# Side-chain chemistry of a minibinder against a translation elongation factor-like protein

The site on this translation elongation factor-like protein posed a problem of mixed chemistry. Its strands and loops presented aromatic and aliphatic side chains among histidines, amides and carboxylates, so a binder had to cover nonpolar surface while leaving polar groups a partner or access to water.

Target sequence: MEEKLIGKVTHYFTNIGVGVIEITEEILKVGDSIHVKGATTDFEQKIESMQIEHENVEEAKAGQTIGLKTEQSVRENDQVYKIVE

Starting 92-residue minibinder: SEAERAAYAKIVEKRFDARFAKNPGVTEEQKKILRKWGGLASSLTAFDWIVEAGLIFLEENPDATAEELDAALKNFRQELRRAFPGDSSLNQ

Predicted complex (target, then binder):
């Protein structure tokens, strides 16, 4: 399993479980799997939906900020990797 | 366009009805507040997040006043605005 850094968490809405992720590299698509890593965070999940400016999108590119429901709590500055293969 | 706004309004109305059917303990006063803040959203995603936040607040705070719910949703909308800089749908 290979991973490529794609961004970082910039905010987390604890009540609704939505993580805000700033994409810094690569292209992220619905259906991709990500690995979120931080001091208290280490989990993988599949992206089933994500949002830019509160609109559902199928892909996100470097420079965009997305929202997505996360399967576990995340923290600001947690690193987000795209899982390849 | 007016047709697009009407279609959006119908979708939102159905989502409110479905949400309130699943949450029978929500009072009429609380429904008014949820409609107020949820209705300001210009997208279904923002609508869903705002209404969900309000319902969770009520679940976590069963003795909350209408004023407390209103303040909670105001604060949540401000948090959304700060978290998604450049999002014009939240500029108010």
């Amino acid at each position: 399993m290979e991973e490529k850094l794609i961004g970082k968490v910039t905010h987390y809405f604890t009540n609704i479980g939505v993580g805000v992720i700033e994409i810094t590299e690569e292209i992220l698509k619905v259906g991709d799997s990500i690995h979120v890593k931080g001091a208290t965070t280490d989990f993988e999940q599949k992206i089933e939906s994500m949002q830019i400016e509160h609109e559902n999108v199928e892909e996100a590119k470097a420079g965009q900020t997305i929202g997505l429901k996360t399967e576990q709590s995340v923290r600001e500055n947690d690193q987000v990797y795209k899982i390849v293969e | 366009s007016e047709a697009e706004r009407a279609a959006y309004a119908k979708i939102v109305e159905k989502r409110f009805d479905a949400r309130f059917a699943k949450n029978p303990g929500v009072t009429e006063e609380q429904k008014k507040i949820l409609r107020k803040w949820g209705g300001l959203a210009s997208s279904l995603t923002a609508f869903d997040w705002i209404v969900e936040a309000g319902l969770i607040f009520l679940e976590e705070n069963p003795d909350a006043t209408a004023e407390e719910l209103d303040a909670a949703l105001k604060n949540f909308r401000q948090e959304l605005r700060r978290a998604f800089p450049g999002d014009s749908s939240l500029n108010q």

All structures and binding outcomes described here were computed, and none was measured. Each design was made from the parent, meaning the best design up to that point, and compared with it. Mutations always refer to the binder.

## Ala46Asn + Trp49His + Ile56Asp + Asp87Lys

In binder helix 3, Ala46 touched target His54, Trp49 lay across target Ile16, Val18, Gln51 and His54, and Ile56 met target Asn15. Binder loop residue Asp87 hydrogen-bonded to target His54, close to the like charge of target Glu53.

The combination was flagged for a possible affinity loss and was dropped. His49 reached only target Ile16 and Val18, while Asn46 and Asp56 kept their predecessors' partners. Lys87 made a backbone hydrogen bond to target Glu53, but no salt bridge. The smaller ring at 49 may have cost useful packing, although no mutation was isolated.

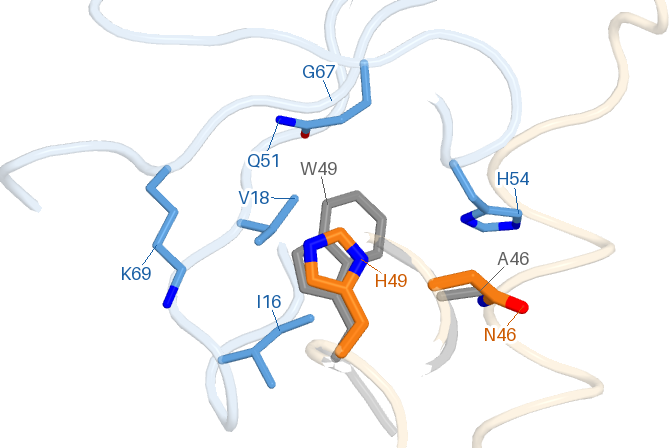
Trp49His and Ala46Asn near target Ile16, Val18, Gln51 and His54, with old side chains gray, new ones orange and target residues blue. Only one of the repeated predictions is pictured each time, with dashes for its possible hydrogen bonds; some don't hold up in repeat predictions, and the text doesn't count them.

## Glu52Ala

Glu52, in binder helix 3, rested against target Ile16 and formed a salt bridge with target Lys69. From the calculation, one would expect the alanine variant to bind far more weakly than the parent. It could not be placed reliably on the target. A methyl group can neither pair with lysine nor reach as far as glutamate, so lost charge, lost packing or both could have been responsible.

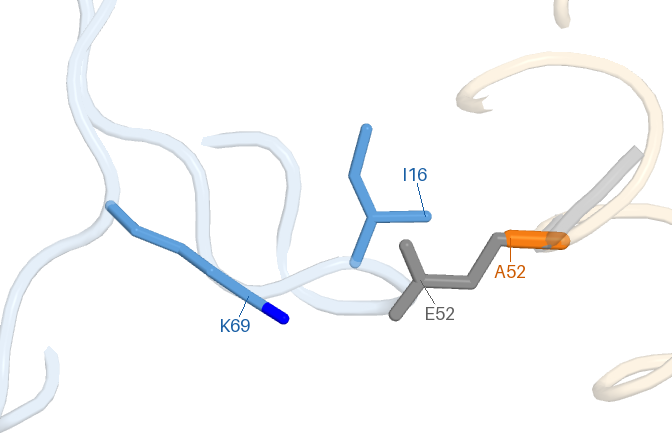
Glu52Ala with target Ile16 and Lys69.

## Ala46Leu + Ile56Thr

Binder Ala46 lay against target His54, and binder Ile56 against target Asn15. This variant gave a predicted affinity gain and became the parent. Leu46 offered the same histidine a larger nonpolar side chain, while Thr56 kept the asparagine contact and added a hydrogen bond to its backbone. Either mutation could have supplied the benefit.

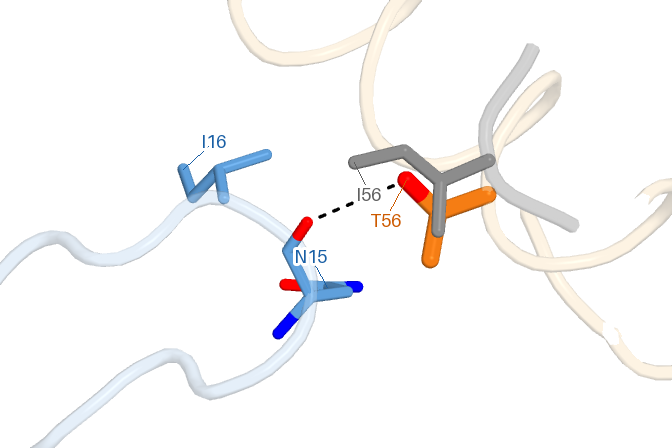
Ile56Thr with target Asn15 and Ile16.

## Trp49Asn + Ala53Val + Phe76Tyr + Ala83Leu

Trp49 spanned target Ile16, Val18, Gln51 and His54, while nearby Ala53 only grazed target Asn15 and Ile16. In binder helix 4, Phe76 covered target Phe13, Asn15 and Ile16, and Ala83 met target His11 and Phe13.

The predicted outcome for engagement of the target was a large loss, and no dependable complex emerged. Removing the indole while enlarging three other interface residues plausibly spoiled the fit, but their effects could not be separated.

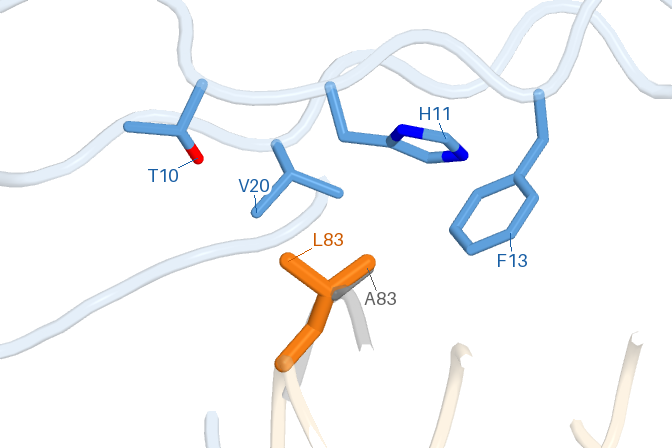
Ala83Leu with target Thr10, His11, Phe13 and Val20.

## Phe76Val

The ring of binder Phe76 sat against target Phe13, Asn15 and Ile16. Modelled binding by the valine variant trailed far behind that of the parent, and its bound arrangement was uncertain. Valine is nonpolar but short and branched near the backbone, so it probably could not replace a flat ring spanning aromatic and aliphatic neighbours.

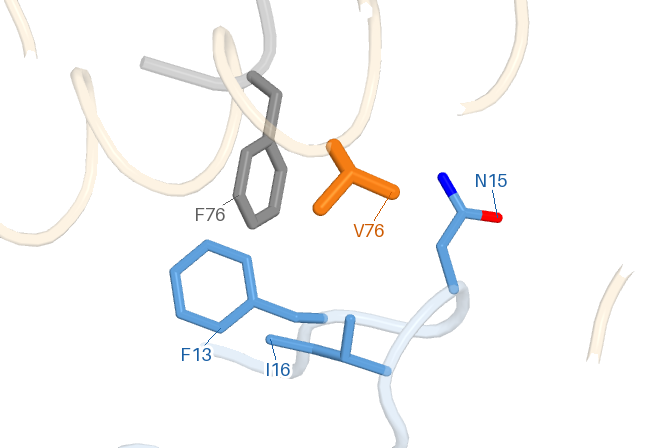
Phe76Val with target Phe13, Asn15 and Ile16.

## Ser43Lys + Glu52Tyr + Glu79Ser + Phe84Asp

Binder loop residue Ser43 hydrogen-bonded to the backbone of target His54, and Glu52 engaged target Ile16 and Lys69. Glu79, in helix 4, hydrogen-bonded to target His11 and touched target Phe13. From a loop, Phe84 contacted target Phe13, Val20, His54, Thr65 and Gly67.

Our model estimated that these mutations greatly diminished binding. It gave no trustworthy new contacts. A carboxylate on the largely nonpolar patch beneath Phe84 would be costly to strip of water, though the other mutations also removed polar partners.

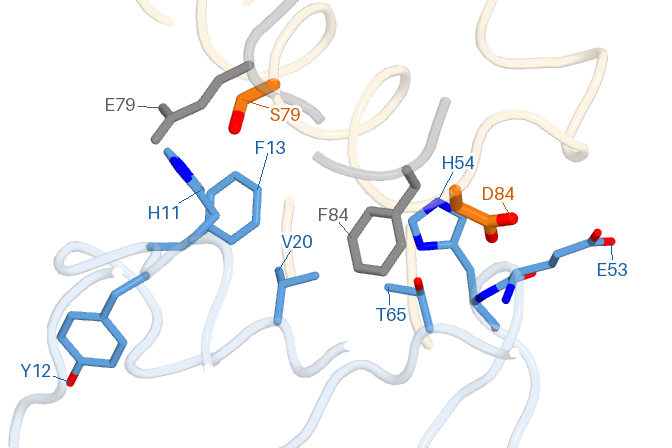
Phe84Asp and Glu79Ser laid onto the earlier design's pose, near target His11, Phe13, Val20, His54 and Thr65.

## Glu68Asp

Glu68, in binder helix 4, had no persistent contact with the target. The variant showed predicted affinity parity and was not retained. Asp68 likewise made no lasting contact, so shortening the side chain while keeping its charge probably left the interface undisturbed.

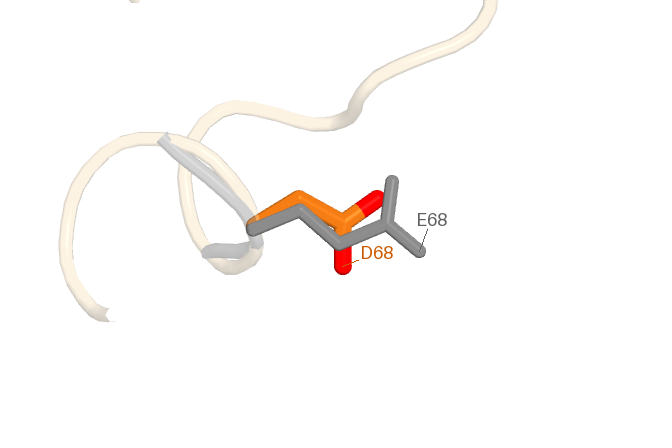
Glu68Asp, with no target residue close enough to be drawn.

## Ser43Arg + Leu46Asn + Phe84Val + Leu90Thr

Ser43, Leu46, Phe84 and loop residue Leu90 of the binder all met target His54, and Phe84 also covered target Phe13, Val20, Thr65 and Gly67. The prediction flagged a possible large affinity loss. No reliable binding geometry was found. Replacing three large nonpolar groups with smaller or more polar ones may have uncovered the histidine and adjoining strands, and the bulky arginine could also have contributed.

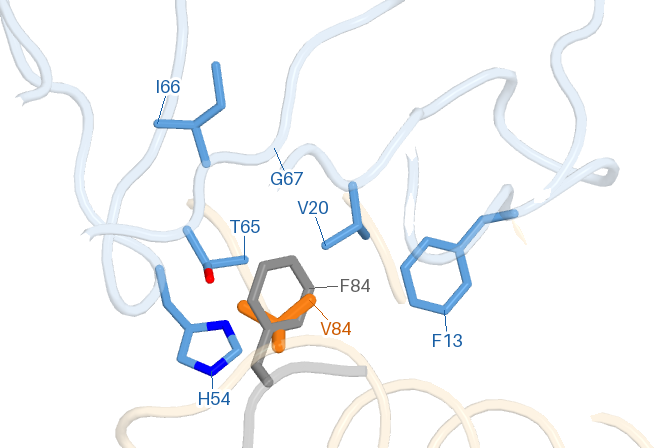
Phe84Val with target Phe13, Val20, His54, Thr65 and Gly67.

## Phe76Ile

Binder Phe76 bridged target Phe13 and the target loop bearing Asn15 and Ile16. The isoleucine variant would be expected to bind much more weakly than the parent. Its position on the target was unresolved. Together with the valine result, this suggested that hydrophobicity alone was insufficient and that the ring's shape or reach mattered.

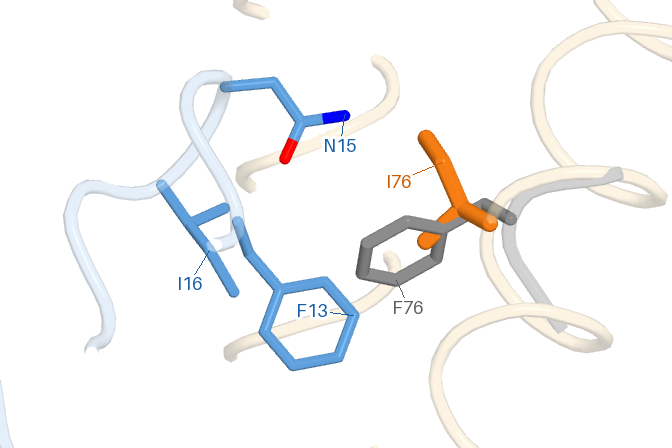
Phe76Ile with target Phe13, Asn15 and Ile16.

## Thr56Ser + Asp87Asn

Thr56 hydrogen-bonded to the backbone of target Asn15, and Asp87 to target His54 beside target Glu53. The computed outcome for target engagement was essentially no change, and the parent was kept.

Ser56 touched target Asn15 without the hydrogen bond, and Asn87 had no stable contact. Binder Phe84 exchanged target Phe13 for Ile66. Either the lost hydrogen bonds mattered little, or relief of charge repulsion offset them.

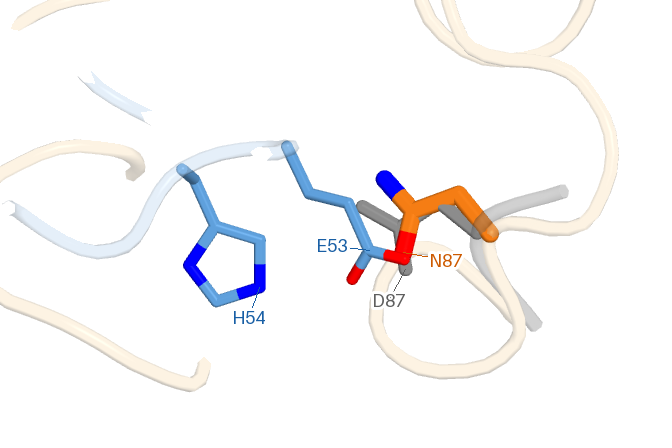
Asp87Asn with target Glu53 and His54.

## Trp49Ser + Glu52Ile + Thr56Asn + Asp87Asn

Trp49 covered target Ile16, Val18, Gln51 and His54, and Glu52 engaged target Ile16 and Lys69. Thr56 met target Asn15, and Asp87 target Glu53 and His54. Predicted binding by this variant trailed that of the parent.

Ser49 only brushed target Ile16, and Ile52 packed against that residue with no salt bridge. Asn56 preserved the backbone hydrogen bond, Asn87 touched target Glu53, and binder Phe84 lost target Gly67. The missing indole was a likely contributor, though it was not isolated here.

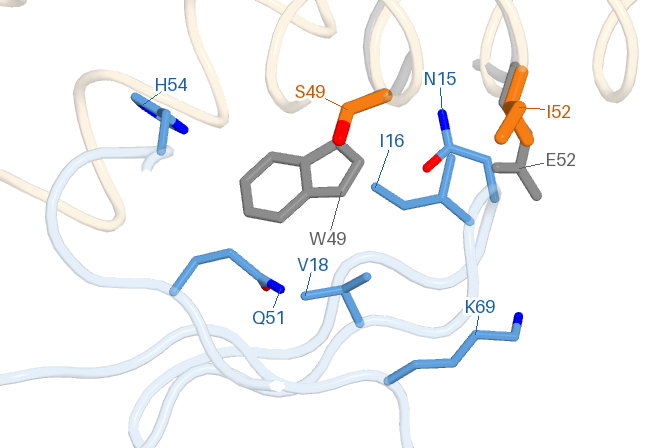
Trp49Ser and Glu52Ile with target Ile16, Val18, Gln51, His54 and Lys69.

## Thr45Val

In the parent, Thr45 of helix 3 contacted target His54. Our model estimated that valine boosted binding, and the mutation was carried forward. Val45 touched both His54 and Gln51 of the target, as threonine had in the starting design. Exchanging a hydroxyl for a methyl preserved the branched shape and probably made the side chain easier to bury.

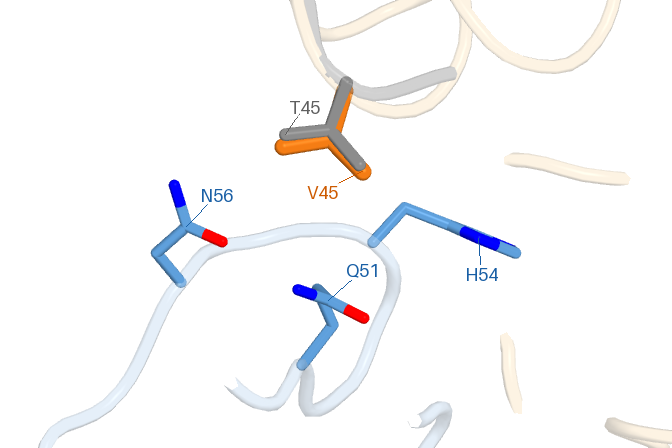
Thr45Val with target Gln51, His54 and Asn56.

## Glu52Tyr + Glu79Leu

Glu52 paired with target Lys69 and touched target Ile16, while Glu79 hydrogen-bonded to target His11 and lay against target Phe13. The pair was flagged for a large predicted affinity loss. No credible bound structure resulted. A bulky ring at 52 or the loss of hydrogen bonding at 79 could have explained this, but neither mutation was tested alone.

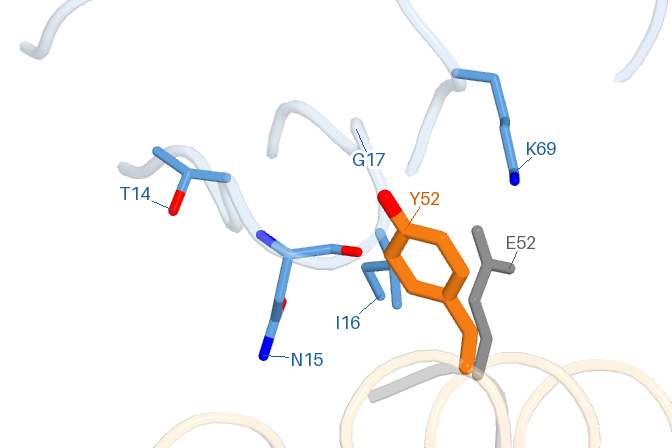
Glu52Tyr laid onto the earlier design's pose, near target Asn15, Ile16 and Lys69.

## Trp49Thr

The indole of binder Trp49 linked target Ile16 and Val18 with target Gln51 and His54. One would expect the threonine variant to bind far more weakly than the parent. Its contacts could not be assigned with confidence. This single mutation supported the inference that the broad ring mattered, consistent with the losses in combinations carrying histidine, asparagine or serine there.

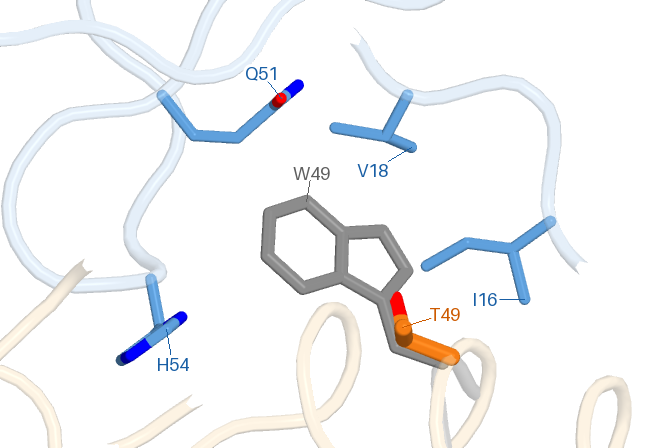
Trp49Thr laid onto the earlier design's pose, near target Ile16, Val18, Gln51 and His54.

## Val12Gln

Val12, in binder helix 1, made no sustained target contact. The variant's predicted affinity was about level with that of the parent, which was kept. Gln12 also stayed out of the interface, but contacts with target His54 shifted: binder Ser43 and Ser89 gained hydrogen bonds to it, while binder Trp49, Phe84 and Leu90 ceased to pack against it. That histidine could apparently be accommodated in more than one way.

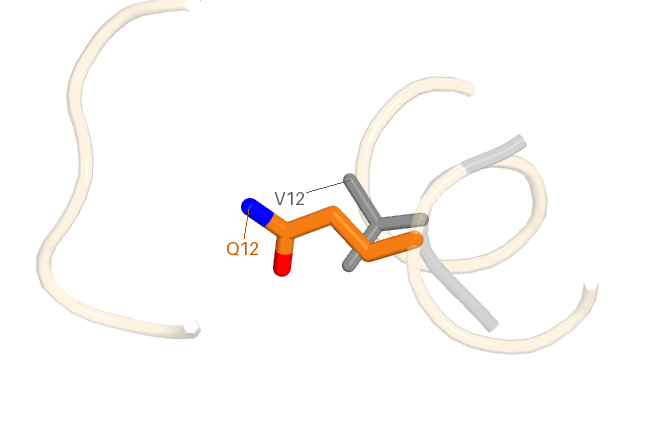
Val12Gln, with no target residue near enough to be drawn.

## Asp87Tyr

Binder Asp87 hydrogen-bonded to target His54 while lying against the negatively charged target Glu53. The modelled outcome for engagement was no appreciable change, and tyrosine was not adopted. Tyr87 leaned on both residues and hydrogen-bonded to the backbone of target Thr65. Removing the like charge and making new contacts brought no net benefit, suggesting a tolerant position.

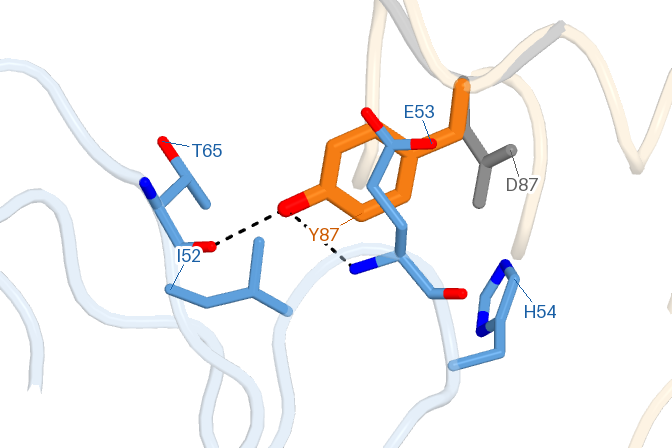
Asp87Tyr with target Ile52, Glu53, His54 and Thr65.

## Glu2Pro + Ile11Glu + Val12Gln + Glu52Gln

Glu2, Ile11 and Val12, in binder helix 1, had no regular target partners, whereas Glu52 engaged target Ile16 and Lys69. Predicted binding by this variant surpassed that of the parent, and all four mutations were carried forward.

The helix 1 residues remained outside the interface, and Gln52 kept the contact with target Ile16 without the salt bridge. These contacts did not explain the gain. The salt bridge was nevertheless dispensable in this background, suggesting that alanine had fared poorly at least partly through lost reach.

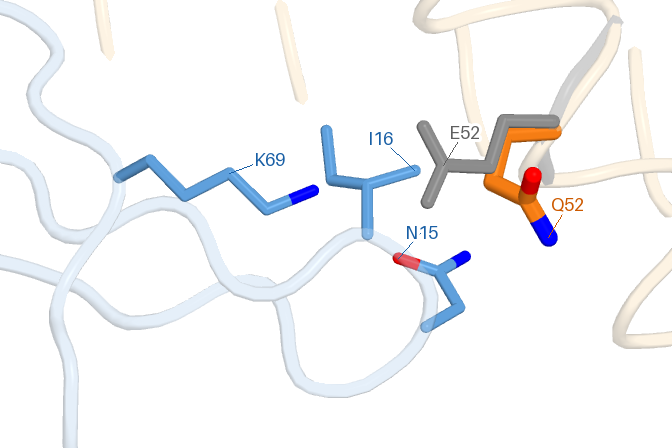
Glu52Gln with target Asn15, Ile16 and Lys69.

## Ser43Arg + Phe76Tyr

Ser43 hydrogen-bonded to the backbone of target His54, and Phe76 covered target Phe13, Asn15 and Ile16. Our model estimated that the pair sharply diminished binding.

Arg43 lost the backbone hydrogen bond, instead touching target His54 and forming a salt bridge with target Glu55. Tyr76 kept target Phe13 and Asn15 but lost Ile16, and binder Phe84 lost target Gly67. The new charge pair apparently could not compensate, although either mutation might have caused the loss.

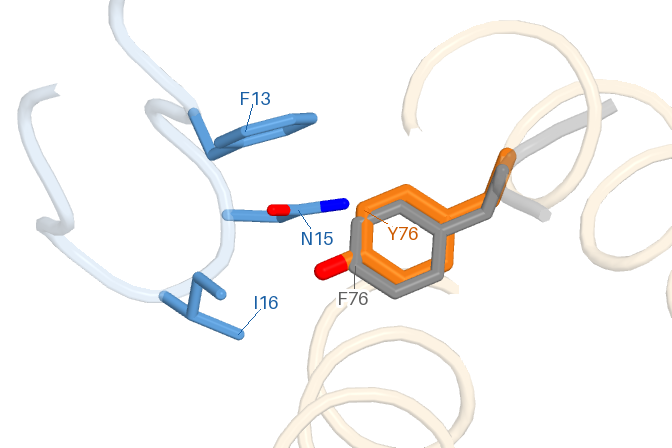
Phe76Tyr with target Phe13, Asn15 and Ile16.

## Glu2Pro + Ile11Glu + Val12Gln + Thr45Val + Ala46Leu + Glu52Gln + Ile56Thr

The best design carried these seven mutations. It was predicted to bind far better than the starting design, with a confidently modelled interface.

Final sequence: SPAERAAYAKEQEKRFDARFAKNPGVTEEQKKILRKWGGLASSLVLFDWIVQAGLTFLEENPDATAEELDAALKNFRQELRRAFPGDSSLNQ

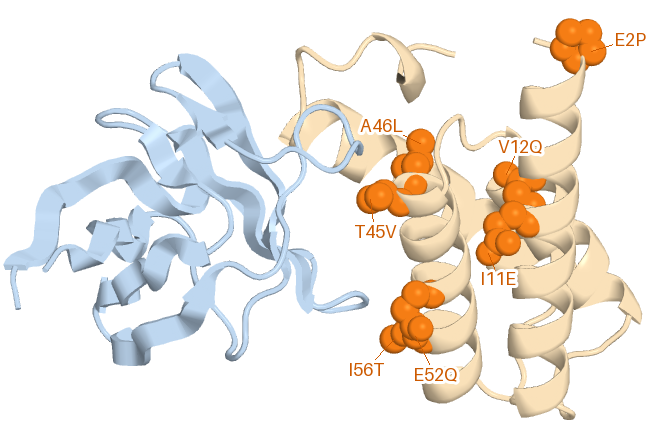
The whole final complex, with the target pale blue, the binder pale orange and side chains that differ from the start as orange spheres.

## What the predictions favored

The predictions favored large aromatic side chains over the target's nonpolar surface: binder Trp49 on target Ile16 and Val18, Phe76 on target Phe13 and Ile16, and Phe84 on target Phe13, Val20, Thr65 and Gly67. Single mutations supported the first two, whereas Phe84 was changed only in combinations. Beside target His54, nonpolar Val45 was preferred, as was Leu46 when introduced with Thr56, which hydrogen-bonded to the backbone of target Asn15.

Binder position 52 appeared to suit the length of glutamine or glutamate, without a strict need for charge. The best design also kept hydrogen bonds from Ser43 to the backbone of target His54 and from Glu79 to target His11, although neither was tested alone. Binder position 87 tolerated varied chemistry.

The predictions argued against shrinking the aromatic residues, making position 76 aliphatic or cutting position 52 to alanine. With less certainty, they disfavored tyrosine at 52 or 76, long cations at 43 and a carboxylate at 84. Overall, they favored preserving broad, well-fitted packing over adding salt bridges.